Notes on a nanobody for an acyl dehydratase from Nitrosospira

The target is an acyl dehydratase, and the binder is a nanobody. The site poses a mixed chemical problem. Greasy and small residues on its strands lie beside acidic and basic side chains, and the surrounding loops add prolines, acids and amides. A binder must cover the nonpolar patches while placing its own charges opposite the right partners. Both sequences are numbered sequentially along the chain, so the binder's numbers follow no antibody scheme.

Target sequence: MPLPRDAPPARYLDDMKVGLRFAGDPRVVQEQEIIAFARQFDPQPFHIDAALASQTLFGGLIASGWHTAAMTMRLLLEAFPIGDGTIGLGGEAAWPNPVRANDAIHIEGEVSAVKPSRSHDDRGIVTVRTETKNQNGDVVQTLTANLLVFRRKSKSA

Starting binder: QVQLVESGGGLVQAGGTLKLSCAASGSIFPAFRMAWYRQAPGKQRELVASIFTKGYTLYADSVKGRFTISKDNAENTLYLRMNSLKPEDTAVYYCKATKIYRRKGNEYWGQGTQVTVSS

Predicted starting complex, target first:
């Protein structure tokens, strides 16, 4: 976890309510990061070769949608940390607009559902809707994620 | 309640400079993300620049390198310095303030100030 003094406090199920909003600081997406991720995970020409990408309908190099998802996860950890970790149970993602080299992306999110477990008193499912936006305000990813979230524990050593 | 009042718009020749101000009620700036938007006739309102609560600044591609967003927490005022103005920058410019970790409805807009750039 980076910089705990500057980070927002970790949230637990007890802190979650529908309509809770959060936002993160922007991060610049580097061309070398786009290429490196794509070579390992999504090696399509328009993600790894800027010259070939310029000849496609995209007009230039773009990040893999899965890379945008990974960067969004990092931004979520910075903006909306969850105690005991951010544990994803599934969700839906869409990529309405591409991420390009030198874009600055940030997130804006909202808790859309909180469902305490019927089987376990110490946890619940929290649904979070997140938009990832570039410097022009374009949405480059939407994410609706179902997260396993625990209640705060009072036990200490 | 937050009220935002923009000023500093006007008519300027291409290549010119203007400085917009947005005065806010109360001492709210440390807790709010601030932004400038603009809307040209017949177009949708678009983001121009943002300043985040920790001071990070973000600029739309169309204005990067020419415009500078800043704020003065002591004066509770947001600024947009616009250099090298182009006719394409002609629009009504709006100040926006948003408080994070709040319910819907914690978004405030000013009334707008007209900027006209003649060729």

All structures and binding outcomes here are calculated estimates, and only experiments could confirm them.

In the starting model, binder Arg33 forms a salt bridge with target Glu108, and binder Lys54 forms one with target Asp25. Binder Asp61 hydrogen-bonds to target Gln135 and Asn136. This design is the first baseline; each candidate is compared with the baseline of its moment.

The first candidate carries Phe52 to Ile, in CDR2, and Tyr101 to His, in CDR3. Phe52 packs against target Pro26 and His106. Tyr101 packs on target Phe22, pairs backbone to backbone with Arg21, and hydrogen-bonds through its side chain to the backbone of Ala79. Applied to this binder, the pair is predicted to yield a looser binder of the target, so the baseline stays. The new side chains have no dependable modelled placement. Both substitutions remove a phenyl or phenol ring from a nonpolar contact, which may contribute, but their effects cannot be separated.

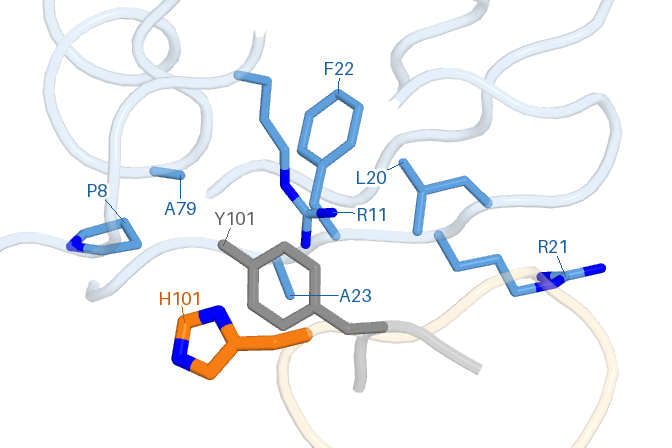
Tyr101 to His laid onto the earlier design's pose, with the old side chain in gray, the new one in orange and target residues including Arg21, Phe22 and Ala79 in blue. Dashes in these pictures mark polar contacts in a single prediction; the description keeps to bonds found in a majority of the models.

The next candidate changes only CDR2: Phe52 to Leu. The phenylalanine again starts against target Pro26 and His106. Introduced into the binder, this substitution gives a predicted affinity that is compromised, and the baseline is kept. Where Leu52 settles is uncertain. Leucine is nonpolar but has no aromatic ring, so the loss probably reflects a poorer match to the proline and histidine.

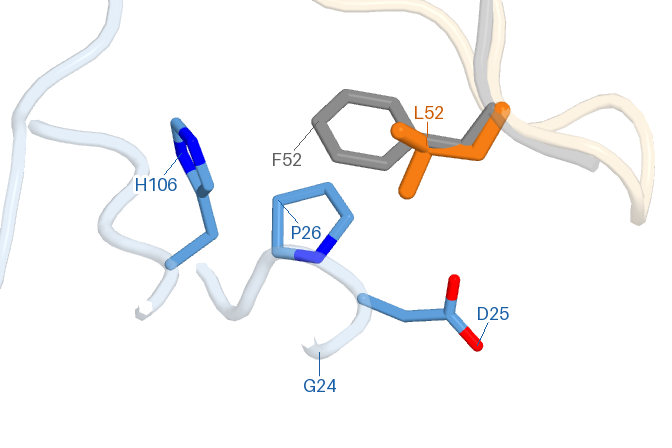
Phe52 to Leu laid onto the earlier design's pose, near target Pro26 and His106.

Next comes Glu107 to Asp, near the end of CDR3. Glu107 has no steady contact with the target. The substitution likely makes the binder, relative to the baseline, a tighter binder by prediction, and it is carried forward. Asp107 now forms a salt bridge with target Arg21. Elsewhere, Arg33 loses a hydrogen bond to target His106 and Asp61 loses its packing on Gln135. The new pairing of opposite charges plausibly outweighs those losses.

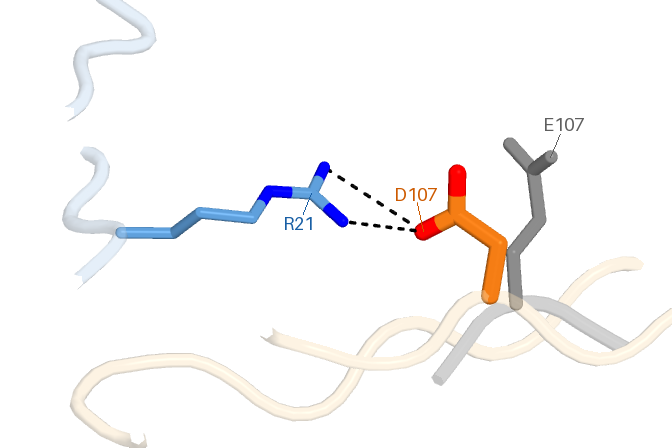
Glu107 to Asp, beside target Arg21.

The following candidate combines Tyr59 to Trp in CDR2 with Tyr101 to Val and Arg102 to Gln in CDR3. Tyr59 only grazes target Gln135, and Arg102 lies lightly along Gly19, Leu20 and Arg21. In the new baseline, Tyr101 packs on target Pro8 and Phe22, keeps its backbone pairing with Arg21, and uses its side chain to hydrogen-bond to the backbone of Ala23 and Ala79. Applied to this binder, the trio is predicted to yield a much looser binder, and it is dropped. No new contacts can be read with confidence. Valine cannot supply tyrosine's side-chain hydrogen bonds, a likely factor, though the other two substitutions may share the blame.

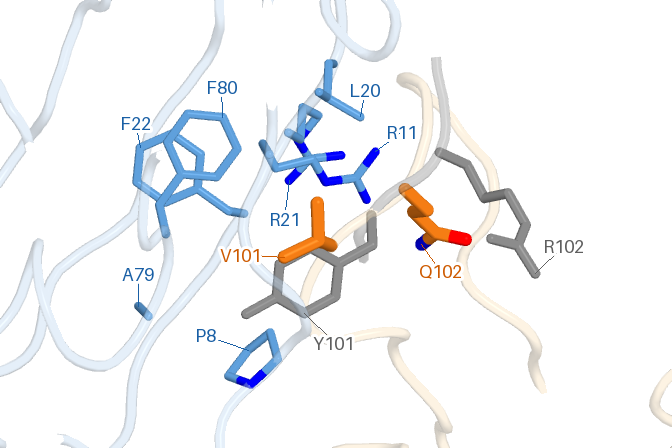
Tyr101 to Val and Arg102 to Gln, near target Pro8, Arg21, Phe22 and Ala79.

Now Arg33 to Tyr, in CDR1, is paired with Tyr56 to Asp, in CDR2. Arg33 lies close to target Ala23, His106 and Glu108 with only light contact, while Tyr56 packs on target Asp25 and Pro26. Introduced into the binder, the pair gives a predicted affinity that is severely compromised; the baseline is unchanged. The model does not place either new side chain reliably. Placing an aspartate where Tyr56 met target Asp25 risks repulsion between like charges, but the loss of Arg33 may matter as well.

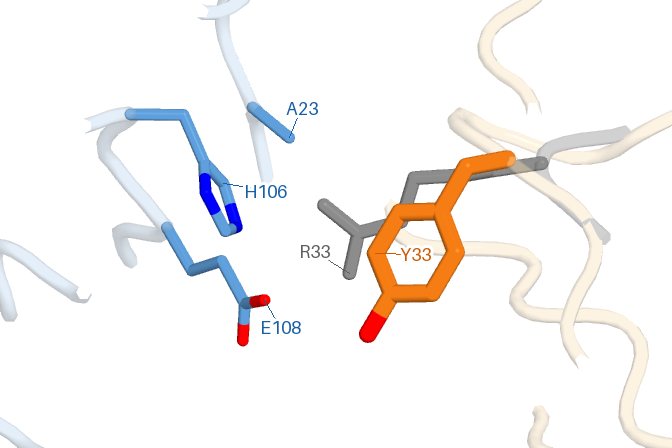
Arg33 to Tyr laid onto the earlier design's pose, near target Ala23, His106 and Glu108.

Two neighbors in CDR3 change next: Ile100 to Glu and Tyr101 to Trp. Ile100 packs on target Phe22; Tyr101 holds the contacts with Pro8, Phe22, Arg21, Ala23 and Ala79 already described. Together they likely make the binder, relative to the baseline, a far looser binder by prediction, and neither is kept. Their new contacts remain unresolved. A charged glutamate is a poor match for the phenylalanine that Ile100 covered, though the pair does not show how much each change costs.

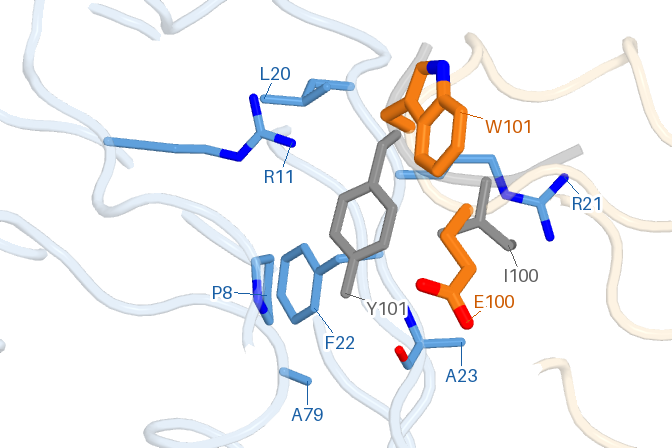
Ile100 to Glu and Tyr101 to Trp, near target Arg21, Phe22, Ala23 and Ala79.

The next candidate is Tyr56 to Pro alone, in CDR2, where the tyrosine packs on target Asp25 and Pro26. Applied to this binder, it is predicted to yield a looser binder, and the baseline stands. Pro56 still packs on Pro26 but no longer on Asp25. Arg33 regains its hydrogen bond to target His106, and Asp61 its packing on Gln135, yet these do not appear to compensate. Proline's smaller side chain probably covers too little here.

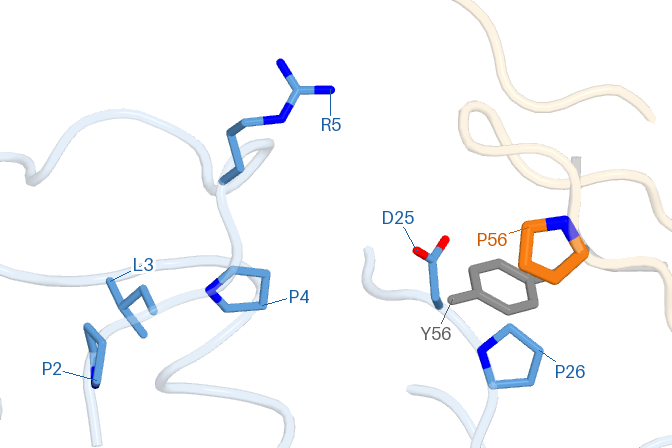
Tyr56 to Pro, near target Asp25 and Pro26.

Three CDR3 substitutions follow: Tyr101 to Arg, Arg102 to Pro and Lys104 to Gly. Tyr101 has its usual packing and hydrogen bonds, Arg102 only light contact, and Lys104 a backbone pairing with target Gly19. Introduced into the binder, the trio gives a predicted affinity that is greatly compromised, so it is set aside. The new contacts cannot be trusted. An arginine at 101 brings positive charge toward target Arg21, a plausible problem, but the three effects remain entangled.

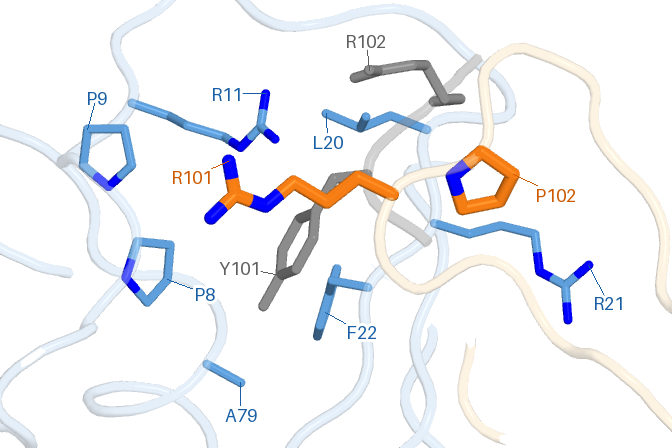
Tyr101 to Arg and Arg102 to Pro, near target Pro8, Arg21, Phe22 and Ala79.

Arg102 to Tyr is then tried by itself. This CDR3 arginine lies lightly against target Gly19, Leu20 and Arg21. The substitution likely makes the binder, relative to the baseline, a far looser binder by prediction, and the arginine stays. No reliable position emerges for Tyr102, and the slight contacts of the old residue do not explain so large a loss.

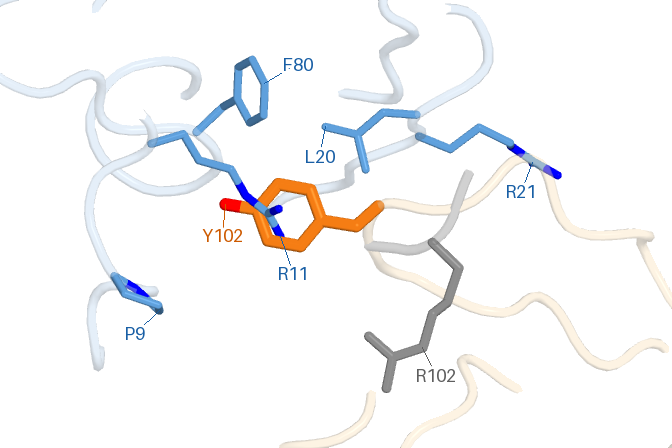
Arg102 to Tyr laid onto the earlier design's pose, near target Leu20 and Arg21.

Another candidate joins Lys54 to His and Tyr56 to Ile in CDR2 with Tyr101 to His in CDR3. Lys54 forms a salt bridge with target Asp6 and packs on Asp25; Tyr56 packs on Asp25 and Pro26; Tyr101 keeps its contacts around Phe22 and Arg21. Applied to this binder, the set is predicted to yield a much looser binder, and the baseline remains. The model gives no firm new contacts. Histidine is a weaker carrier of positive charge than lysine, which may hurt beside the two aspartates, but the set cannot isolate that effect.

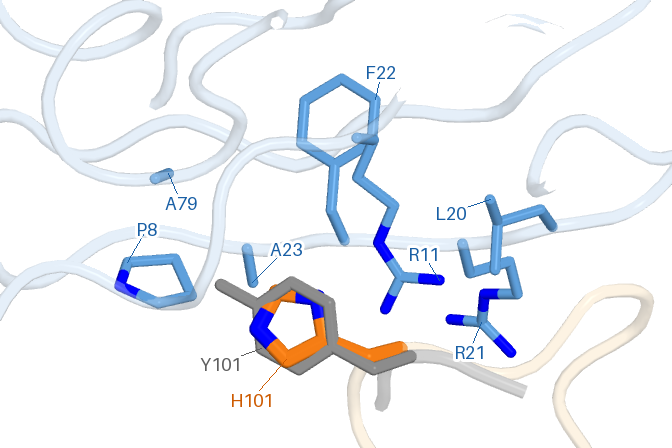
Tyr101 to His laid onto the earlier design's pose, near target Pro8, Arg21, Phe22 and Ala79.

Position 101 now changes alone, Tyr101 to Thr. The tyrosine packs on target Pro8 and Phe22, pairs with the backbone of Arg21, and hydrogen-bonds through its side chain to the backbone of Ala23 and Ala79. Introduced into the binder, this substitution gives a predicted affinity that is strongly compromised; Tyr101 is retained. The placement of Thr101 is unclear. Threonine has a hydroxyl but is much smaller and has no ring, so it probably cannot fill the same space.

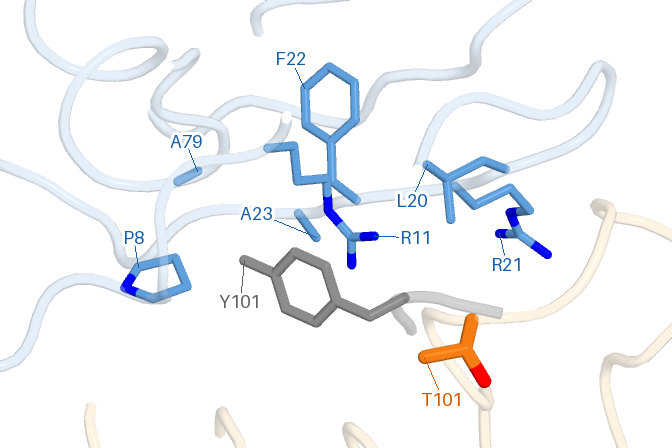
Tyr101 to Thr, near target Pro8, Arg21, Phe22, Ala23 and Ala79.

Next, Leu58 to Asp in CDR2 accompanies Asn106 to Arg in CDR3. Leu58 packs on target Pro26, and Asn106 lightly meets Arg21. The pair likely makes the binder, relative to the baseline, a far looser binder by prediction, and it is not adopted. Neither new residue has a dependable placement. A charged aspartate suits the nonpolar proline poorly, although Arg106, facing another arginine, may also contribute.

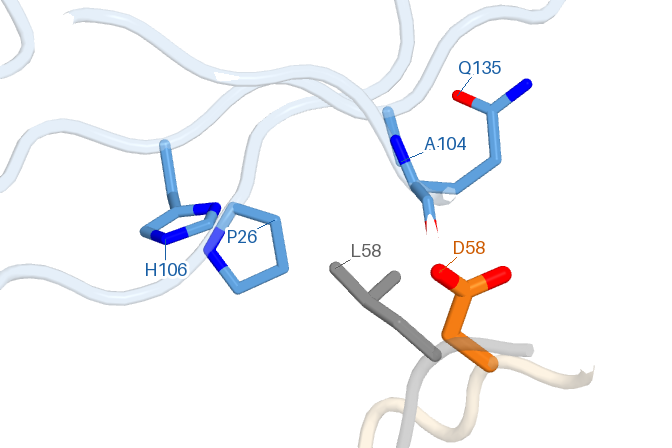
Leu58 to Asp, near target Pro26, Ala104, His106 and Gln135.

The next candidate makes Lys54 to Arg in CDR2, with Arg102 to Gly and Lys104 to Gly in CDR3. Lys54 bridges to target Asp6 and packs on Asp25, Arg102 has light contact, and Lys104 pairs with the backbone of Gly19. Applied to this binder, the trio is predicted to yield a looser binder, and the baseline holds. Arg54 forms a salt bridge with Asp25 instead of Asp6. Gly102 gains a backbone pairing with target Arg21 while Tyr101 loses its own, and Gly104 keeps the one with Gly19. This reshuffling does not reveal which substitution is responsible.

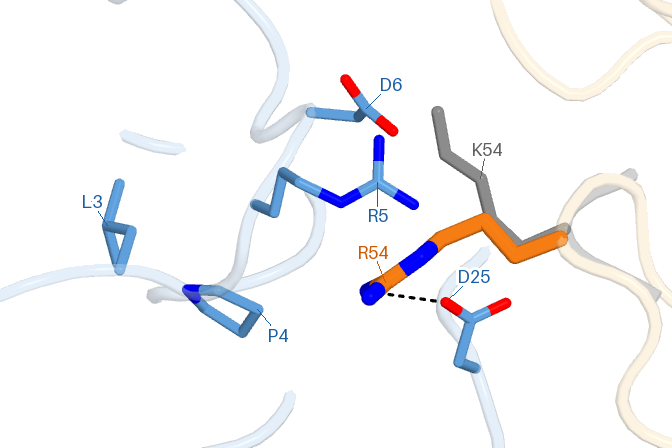
Lys54 to Arg, near target Asp6 and Asp25.

Tyr56 to Ile in CDR2 now comes with Ile100 to Val in CDR3. Tyr56 packs on target Asp25 and Pro26, and Ile100 on Phe22. Introduced into the binder, the pair gives a predicted affinity that is improved, and both substitutions enter the baseline. Ile56 keeps the packing on Asp25 and Pro26, whereas Val100 has only light contact with Ala23. A bulky nonpolar side chain evidently can serve at 56 in this model, but the contacts do not explain the gain.

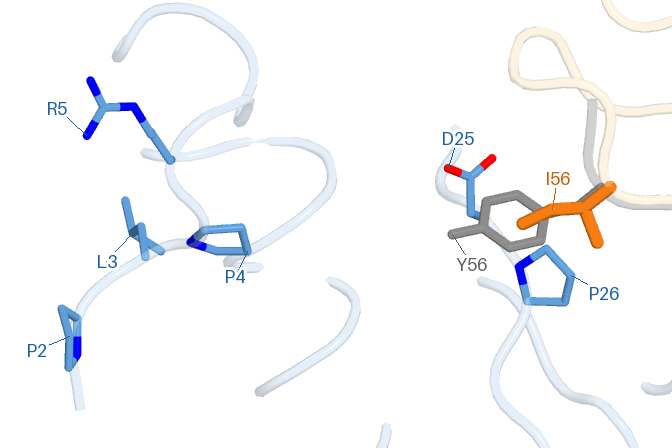
Tyr56 to Ile, near target Asp25 and Pro26.

Phe52 to Tyr, in CDR2, is next paired with Arg103 to Asn, in CDR3. Phe52 packs on target Pro26 and His106, while Arg103 skirts Lys17, Val18, Gly19 and Leu20. The pair likely makes the binder, relative to the baseline, a far looser binder by prediction, and it is left out. New contacts are not resolved. Tyrosine keeps the ring but adds a polar hydroxyl, which may fit poorly beside the proline; the change at 103 leaves this uncertain.

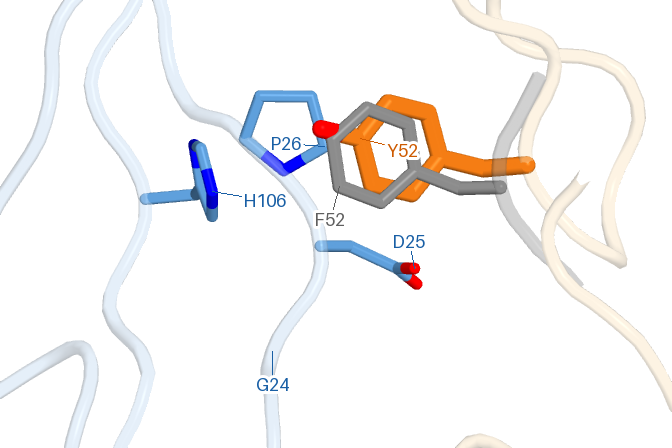
Phe52 to Tyr, near target Asp25, Pro26 and His106.

The following candidate has Thr53 to Lys in CDR2 and Thr98 to Leu at the start of CDR3. Neither threonine has a steady contact with the target. Applied to this binder, the pair is predicted to yield a tighter binder, and it is carried forward. Lys53 still makes no steady contact, but Leu98 packs on target Glu108. Binder Phe32 now packs on target Ala23 and Gly24, and Leu47 on Gly137. Some contacts disappear: Asp61 packing on Asn136, and backbone pairings of Arg102 with Arg21 and Lys104 with Gly19. Added nonpolar bulk at 98 may favor the new packing, though Lys53 cannot be excluded as a contributor.

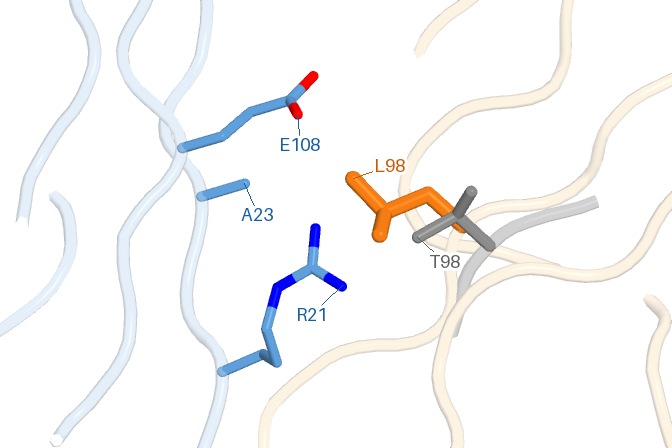
Thr98 to Leu, near target Arg21, Ala23 and Glu108.

Three more CDR3 substitutions arrive together: Arg102 to Val, Arg103 to Pro and Asn106 to Ala. Arg102 lightly meets target Gly19, Leu20 and Arg21, Arg103 packs on Lys17, and Asn106 packs on Arg21. Introduced into the binder, the trio gives a predicted affinity that is improved, and all three are kept. Val102 and Pro103 make no steady contact, and Ala106 only a light one with Arg21. Removing positive charge near target Lys17 and Arg21 may ease repulsion, but no single substitution can claim the gain.

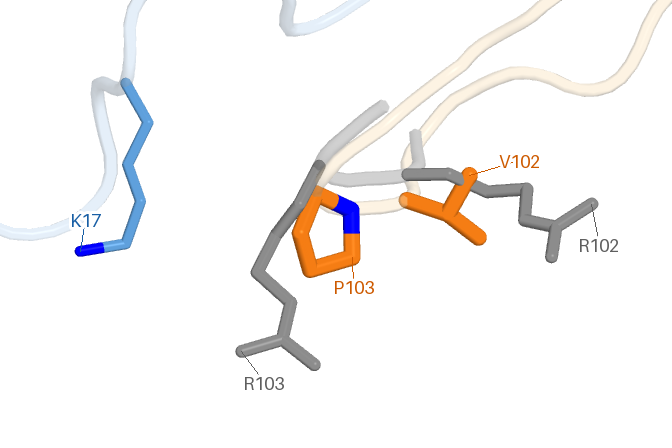
Arg102 to Val and Arg103 to Pro, near target Lys17.

This last baseline is the best design overall, and it is predicted to bind far more tightly than the starting one.

Final binder: QVQLVESGGGLVQAGGTLKLSCAASGSIFPAFRMAWYRQAPGKQRELVASIFKKGITLYADSVKGRFTISKDNAENTLYLRMNSLKPEDTAVYYCKALKVYVPKGADYWGQGTQVTVSS

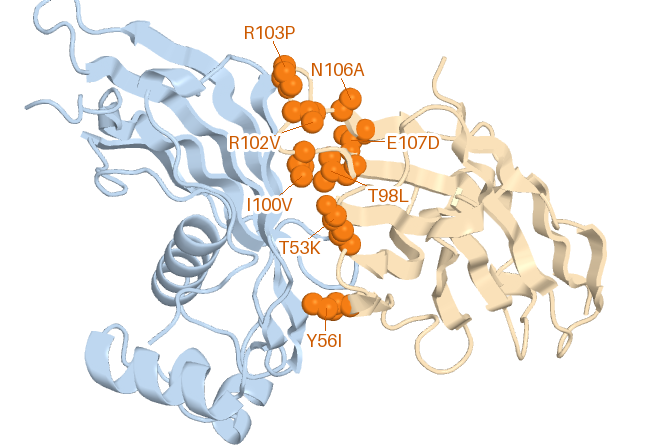
The whole final complex, with the target in pale blue, the binder in pale orange, and the side chains that differ from the start as orange spheres.

By these predictions, the target favors a binder that matches each patch in kind. Tyr101 is the firmest anchor: its ring packs on target Pro8 and Phe22, and its side chain hydrogen-bonds to the backbone of Ala23 and Ala79. Threonine alone is costly there, and every other replacement tried falls in a losing combination. Phe52 is best kept against Pro26 and His106; leucine alone weakens the predicted binding, and isoleucine and tyrosine fare no better in company.

Around Pro26, position 56 calls for a nonpolar surface with enough bulk, as tyrosine or isoleucine provides and proline does not. Leu58 also suits this patch, and a small aliphatic residue is accepted at 100, near Phe22. Acidic replacements at 56, 58 and 100 all appear in losing combinations, so they are best avoided, with some doubt about their individual costs.

Charges need opposite partners. Asp107 facing target Arg21 is the clearest gain, since it was tested alone. Lys54 belongs near Asp6 and Asp25, and Arg33 near Glu108, though changes at both were tested only in combination. Asp61 serves the amides of Gln135 and Asn136 but was never varied. Leu98 is a promising addition against Glu108, its credit shared with Lys53. At 102, tyrosine is strongly disfavored, while valine is accepted alongside Pro103 and Ala106; extra positive charge near Lys17 and Arg21 is probably best avoided.